# Tuning a minibinder against a DUF4143 domain-containing protein

The target, a DUF4143 domain-containing protein or possibly one domain of it: MDTGMINALGFSFSKNIGKLMENIVAVELLRQKSGSSSRPGIFYWKDHQHREVDFVIRKGTVVSQLIQVCYDINDPKTRERELKSLIRAKSEMGCSDLLVITWDRESVEEYKGNSIRFVPLWKWLQG

The starting design, a 91-residue minibinder: DRDRDRDRDRDRDGGGMYPIEDYPDRMRRALEYARDVLRRYGPDSRELLEYRYESLLYLREMIRREGLDNDPEIQRMLERLIDMARRRLAQ

A model of the two together, with the target as the first chain:
């Protein structure tokens, strides 16, 4: 591992694998935006109750996708927190494309009447 | 501040969207690097492929340090990610 590149790329010795996954996703989203003629906006969402959604994709004035990045979506408390935040953001912004980028889970699941795609990081990075 | 018929606090219940550039800490550095590379070399640059490759190597090291690498399925998926990045760099 090139320690100099790790430091220059803004990595730190964090023991939070989820944060590293978030960084990988953020950079890929910027790459996709740069290659796109529409140049969508990339945001995060948060409310005063500390609910957070990691990435919000906006095309023009329309929110087109909500994305959570979660290493351990199999932990029930983590799952509940991540999905509740996603649904709250959906209700405020009207988006139907709900994605959770995971370490290994691949599925389409219903949560409180909402269809949510779970896609592993390796597969999401393919394209 | 009561010149209007509405309370200034009643619109504070919802959330807000913030540009990811305002996210603090290490994501900010990664985004700054990526923007510079994209400006200079474009989205298909070798530099961004190297970023992904090195990030995946670092992820593997963190998983090893946390004792998580004893799950064969996780190890296989991580090595698959690394192999994908390496193969793209080989062209």
């Amino acid at each position: 591992m090139d320690t100099g590149m790790i430091n220059a790329l803004g990595f730190s010795f964090s023991k939070n694998i989820g944060k590293l996954m978030e960084n990988i996703v953020a950079v890929e989203l910027l790459r996709q935006k740069s290659g796109s003629s529409s140049r969508p906006g990339i945001f995060y969402w948060k409310d005063h109750q500390h609910r957070e959604v990691d990435f919000v994709i906006r095309k023009g004035t329309v929110v087109s996708q909500l994305i959570q990045v979660c290493y351990d979506i199999n932990d029930p408390k983590t799952r509940e927190r991540e999905l509740k935040s996603l649904i709250r953001a959906k209700s405020e912004m009207g988006c139907s494309d709900l994605l959770v980028i995971t370490w290994d889970r691949e599925s389409v699941e219903e949560y409180k009447g909402n269809s949510i795609r779970f896609v592993p990081l390796w597969k999401w990075l393919q394209g | 501040d009561r010149d209007r018929d509405r309370d200034r606090d009643r619109d504070r219940d919802g959330g807000g969207m913030y540009p990811i550039e305002d996210y603090p800490d290490r994501m900010r550095r990664a985004l700054e690097y990526a923007r510079d590379v994209l400006r200079r070399y474009g989205p298909d640059s070798r530099e961004l492929l190297e970023y992904r490759y090195e990030s995946l190597l670092y992820l593997r090291e963190m998983i090893r340090r946390e004792g998580l690498d004893n799950d064969p399925e996780i190890q296989r998926m991580l090595e698959r990610l690394i192999d994908m990045a390496r193969r793209r760099l080989a062209q």

The site combines a strand edge with a helical face. A short binder strand and the loop after it make backbone hydrogen bonds to target I42, Y44 and K46. Binder helix 2 crosses target A26, V27 and L30, helix 3 lies along target L20 and I24, and helix 4 reaches target W103 and W122.

Structures and outcomes here are computed, not measured: each effect comes from comparing how a structure predictor scores the interfaces. Every step mutates the binder, starting from the best design so far.

## Helices 3 and 4

What does L81M do in helix 4? It scores level with the starting design and is not kept. The leucine rests against target W122, and the longer, more flexible methionine keeps that contact while also reaching target L125. Either hydrophobic side chain seems to suit this spot.

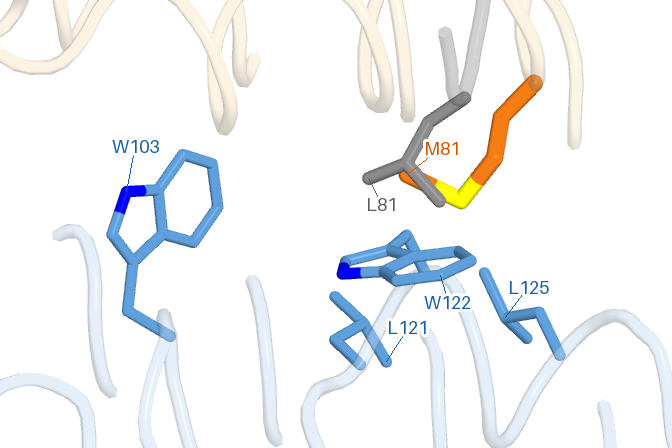
L81M near target W122 and L125, with the old side chain in gray, the new one in orange and target residues in blue. Throughout, dashed lines are the polar contacts of just the one model drawn; the text counts only contacts that most of the models share.

How do D13Y, R52Y and M62F fare together? They score far below the starting design and are dropped. Before the change, binder D13 grazes target H48 and R88 from a loop. In helix 3, R52 forms a salt bridge with target E28, and M62 lies against target K15 and I17. With all three made aromatic, the model cannot place the binder reliably. Lost charge pairing or added bulk could be responsible, but no single mutation can be blamed.

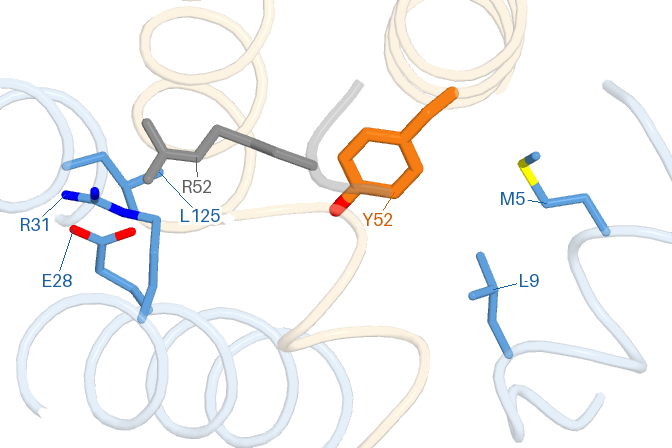
R52Y, with the variant laid onto the earlier pose, near target E28, R31 and L125.

What happens with Y58F in helix 3? The score hardly moves, so the tyrosine stays. It touches target M1, I6, F11 and L20, whereas the phenylalanine meets target L9. The ring finds a different hydrophobic partner, and the hydroxyl appears dispensable.

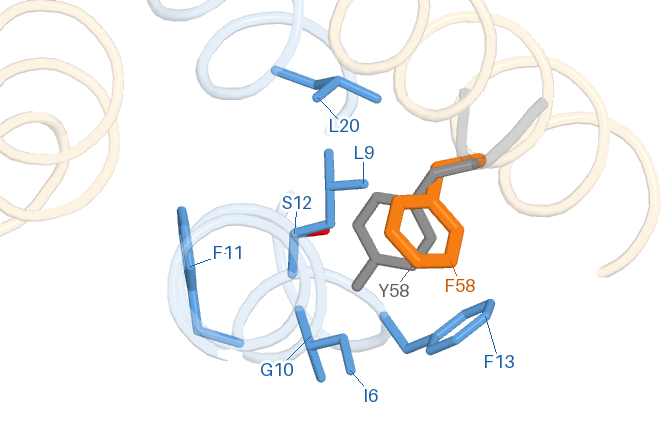
Y58F among target I6, L9, F11 and L20.

What about Y51M, S55Y and Y58I, all in helix 3? The combination is expected to hurt a great deal and is set aside. Binder positions 51 and 58 both lose their rings and their contact with target F11, and 58 also loses target M1. The new Y55 keeps the serine's partners, target F11 and I24, and adds target L9 and N23. Moving the aromatic bulk to the middle of this row may fit the surface poorly, though the step cannot separate the mutations.

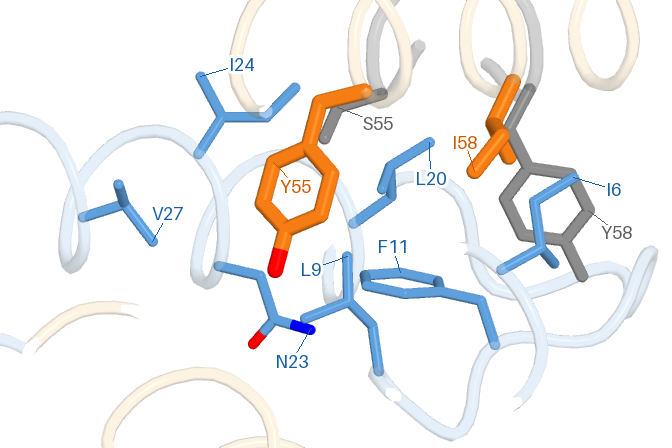
Y58I and S55Y beside target F11, L20, N23 and I24.

And Y51M alone? It scores below the starting design, though by less than the triple, and is not kept. The tyrosine spans target L9, F11 and V27, while the methionine holds only V27. A broad ring probably covers this patch better than a slender chain. The gap between this step and the last suggests that S55Y, Y58I or their combination adds a further cost.

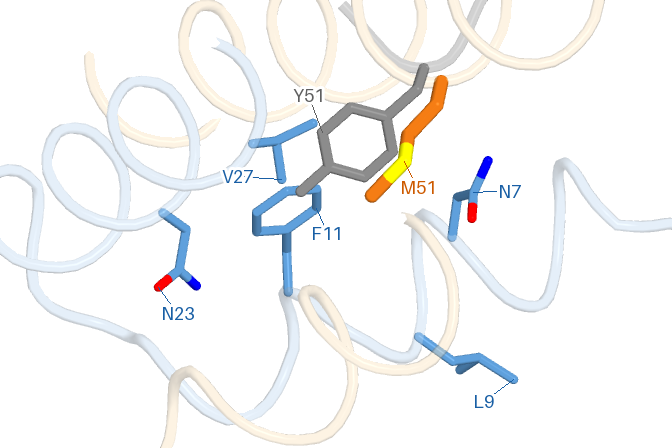
Y51M near target L9, F11 and V27.

## The loop before helix 3

What does D44P do? It scores far below the starting design and is discarded. The aspartate only brushes target R31, but with proline the binder takes a different pose, in which this position grazes target W122. Proline restricts the backbone and has no amide hydrogen, so it may disturb the loop, especially right after binder P43.

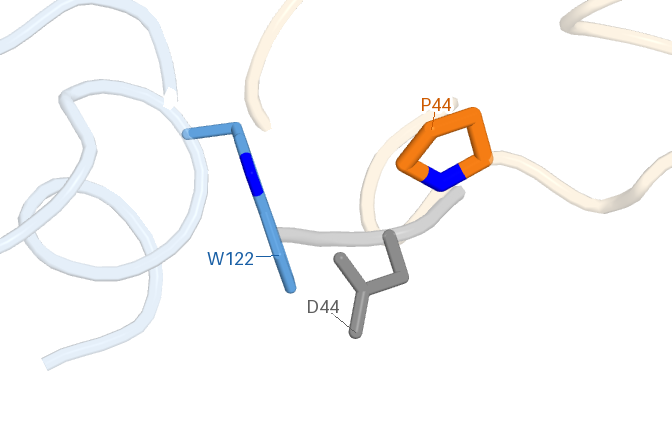
D44P near target W122, with the old binder laid onto the new pose.

How does D44Y compare? It is expected neither to help nor to hurt, and the aspartate remains. Tyrosine skims target R31 just as lightly. Since the charge can go without a clear cost, the proline result more likely reflects backbone geometry.

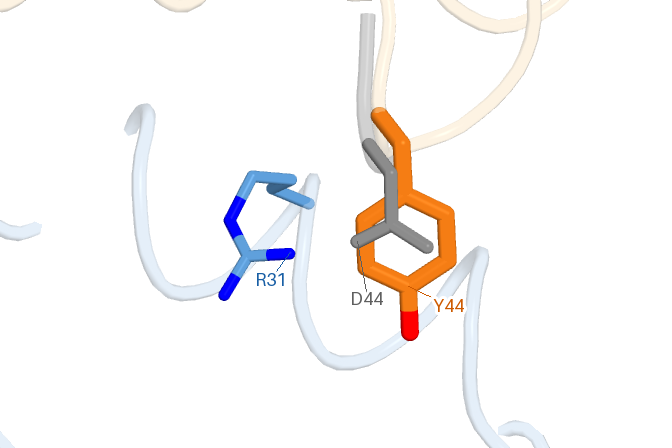
D44Y beside target R31.

## Helix 2 and the surrounding positions

What comes of L38M in helix 2, with I63W and E66P in helix 3? The set is expected to hurt and is left behind. Binder M38 keeps target L30 and R31 but loses S34. Position 63 meets target W103 as either residue, and position 66 has no consistent partner either way. Proline could strain the helix, or tryptophan could crowd its neighbours, but neither is tested alone.

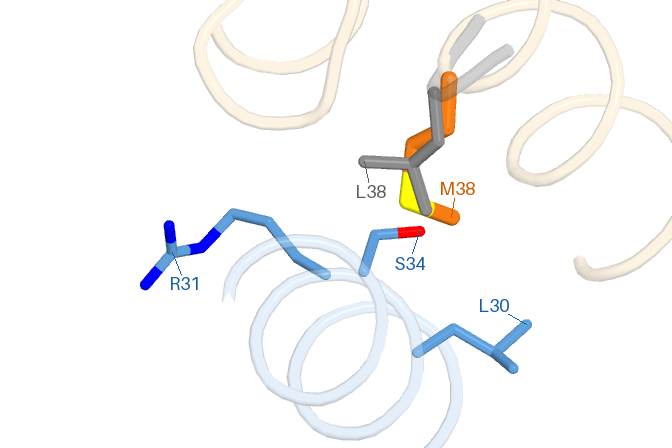
L38M against target L30, R31 and S34.

What is the effect of R26E in helix 2? It scores above the starting design and becomes the best design so far. The arginine lies against target S14 and K19, while the glutamate leaves K19 and adds a hydrogen bond to S14. That bond, along with the removal of a positive charge beside a lysine, plausibly explains the gain. Contacts shift nearby too: binder Y51 and E54 pick up target F13, and Y58 loses target I6 and F11.

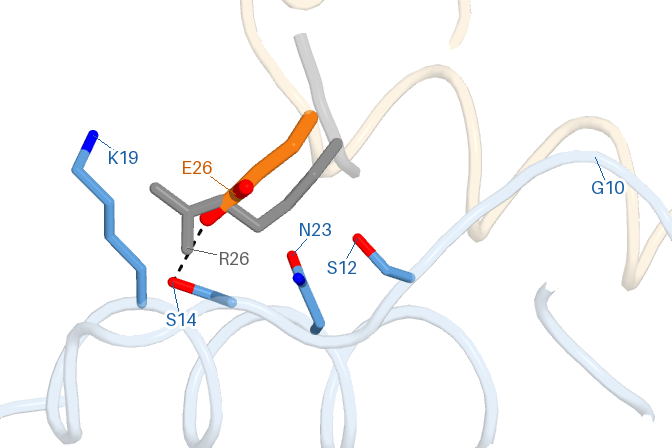
R26E near target S14 and K19.

With E26 in place, what does L38I do? It scores about even with the best design so far and is not adopted. Leucine touches target L30, R31 and S34, while isoleucine, which branches closer to the backbone, touches only L30. Binder P43 picks up target R31, which may offset the loss.

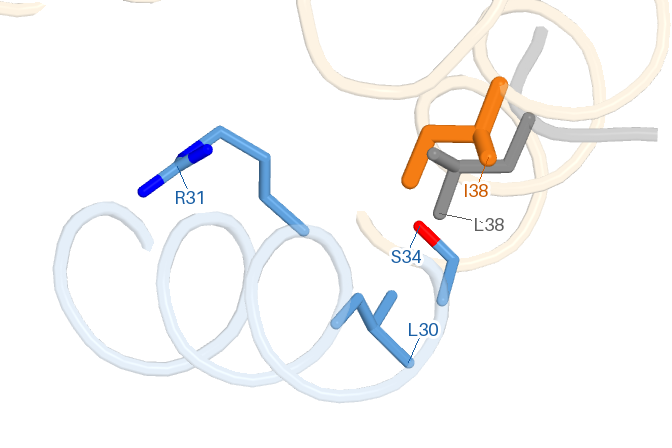
L38I beside target L30, R31 and S34.

How do Y23K, R28Q and L68G fare? Together they are expected to help, and all three join R26E in the best design so far. In the loop before helix 2, binder K23 keeps the tyrosine's contact with target Y44 and adds salt bridges to target E22 and D54. Position 28, in helix 2, has no regular partner before or after, and G68, in the loop after helix 3, gives up the leucine's contact with target Y71. A lysine between acidic residues is the most visible explanation, but its contribution is not isolated.

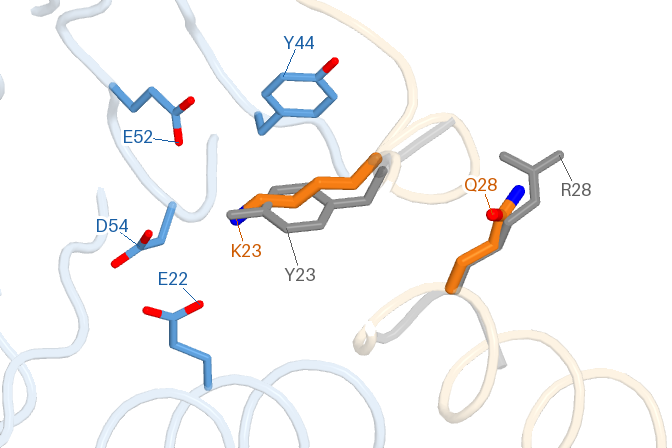
Y23K and R28Q, with target E22, Y44, E52 and D54.

## Around the rim of the site

What does L48F do early in helix 3? It scores below the best design so far, so the leucine stays. The ring keeps the contact with target R31 and adds V27. Elsewhere, however, binder K23 loses its salt bridge to target D54, and A30 loses touch with target N23. The larger side chain may nudge the binder out of its earlier fit.

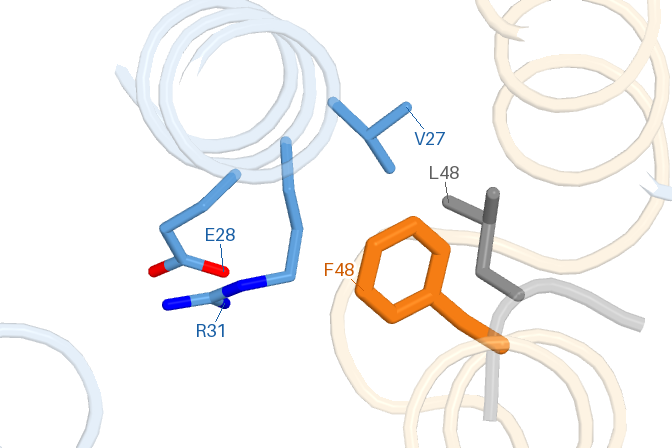
L48F near target V27, E28 and R31.

What about G15N, just before the binder's strand? The score is essentially unchanged, and the mutation is not kept. Glycine makes a backbone hydrogen bond to target E92, whereas asparagine only grazes target W45. That bond appears to be expendable.

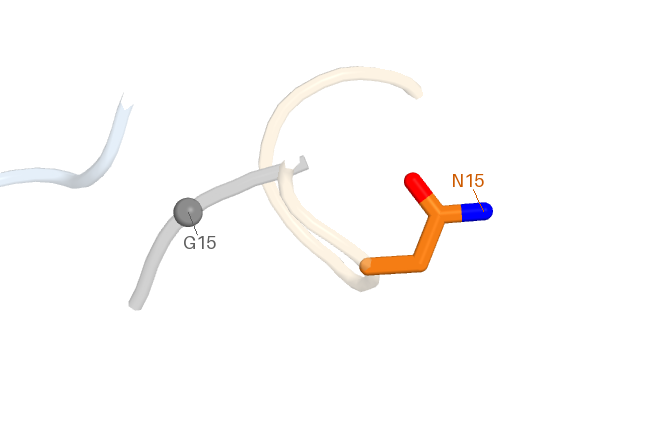
G15N, with the old binder laid onto the new pose and no target residue close enough to draw.

Back in the loop before helix 3, how does D44N fare? It makes no clear predicted difference, and the aspartate is retained. In the best design so far, binder D44 forms a salt bridge with target R31, which the neutral asparagine reduces to a glancing contact. As with D44Y, the charge here seems to matter little.

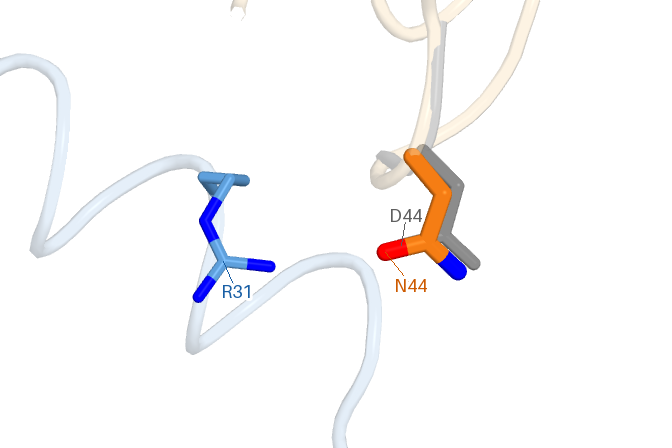
D44N beside target R31.

What happens with E73R in helix 4? It scores on a par with the best design so far and is not carried forward. The glutamate has no lasting contact, and the arginine only just reaches target D104 and W122. This position is probably too peripheral for a charge reversal to register.

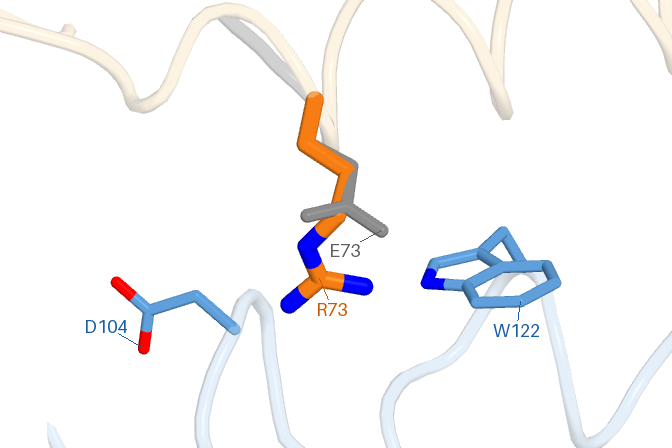
E73R near target D104 and W122.

## Along helix 3

What do G15N, R52M and E66L do together? They score far below the best design so far and are dropped. Binder N15 again loses the hydrogen bond to target E92, and L66 turns a faint contact with target I17 into a closer one. Binder M52 trades the salt bridge to target E28 and the contact with target L125 for target I24 and V27, also removing a positive charge near target R31. G15N was neutral alone, so suspicion falls on the other two. R52M is the likelier cause, since both steps that replace this arginine fare very poorly, but neither isolates it.

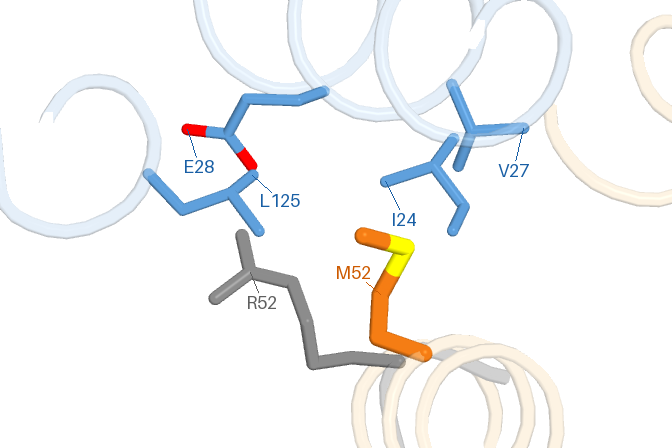
R52M among target I24, V27, E28 and L125.

What is the outcome of Y51G? It is expected to hurt, and the tyrosine stays. By now the ring covers target L9, F11, F13 and V27, while glycine merely skims target M5. Glycine also tends to destabilize helices, but lost hydrophobic coverage is the explanation that fits both this step and Y51M.

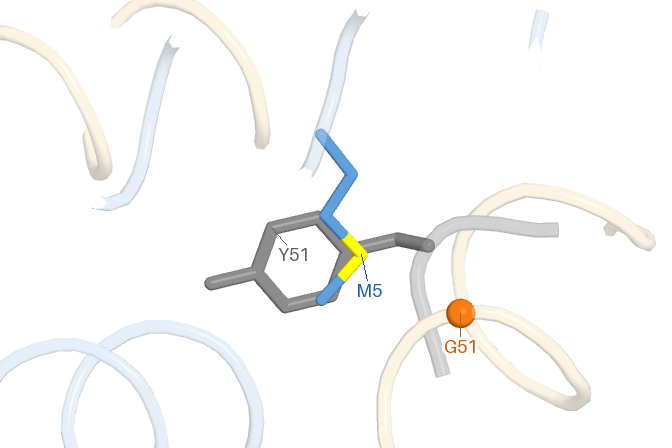
Y51G near target M5, with the old binder laid onto the new pose.

How does E66Y fare? It scores much the same as the best design so far and is not kept. Glutamate brushes target K15 and I17, and tyrosine brushes only I17. The position seems to have room for a ring without gaining from one.

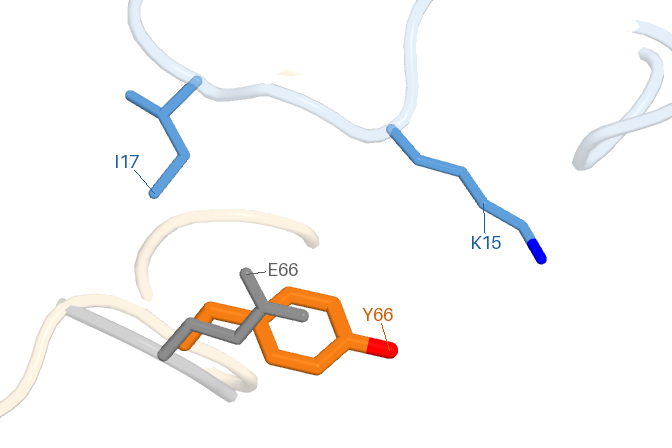
E66Y near target K15 and I17.

## What this target wants

The best design overall carries Y23K, R26E, R28Q and L68G. It scores far above the start, and its interface is predicted with confidence.

Its sequence: DRDRDRDRDRDRDGGGMYPIEDKPDEMQRALEYARDVLRRYGPDSRELLEYRYESLLYLREMIRREGGDNDPEIQRMLERLIDMARRRLAQ

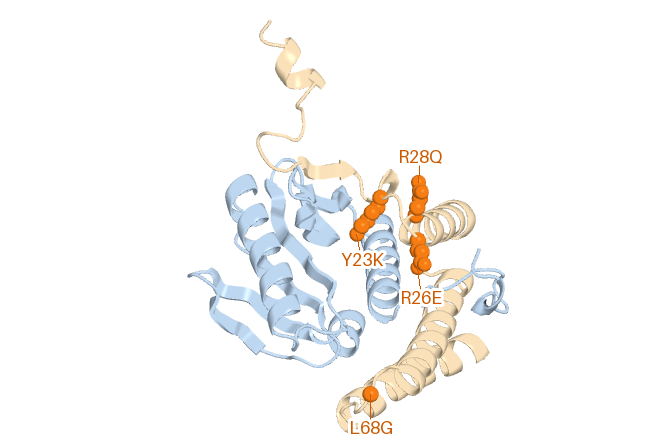
The final complex, with the target in pale blue, the binder in pale orange and the side chains that differ from the start as orange spheres.

The predictions favor a broad hydrophobic interface with well-matched polar residues beside it. Binder G16, Y18 and I20 pair with the target's strand through their backbones, while M27, L31 and L38 cover the helix bearing target A26 and L30. Binder L59, I63, I74, M77 and L81 gather around target W103 and W122. Most of these positions are never varied, so their role rests on the modelled structure.

Among the tested positions, the predictions favor tyrosine at binder 51, over target L9, F11, F13 and V27, and leucine over phenylalanine at 48. Either tyrosine or phenylalanine serves at 58, leucine or isoleucine at 38, and leucine or methionine at 81. Glutamate at 26, bonded to target S14, is the one gain traced to a single mutation. Lysine at 23, facing target E22 and D54, and arginine at 52, facing target E28, also look favorable, though that evidence comes from combined mutations.

Binder positions 15, 44, 66 and 73 each tolerate some substitution without a predicted benefit. The predictions argue against proline at 44, methionine or glycine at 51, and assuming that a bigger side chain helps simply because it touches more of the target.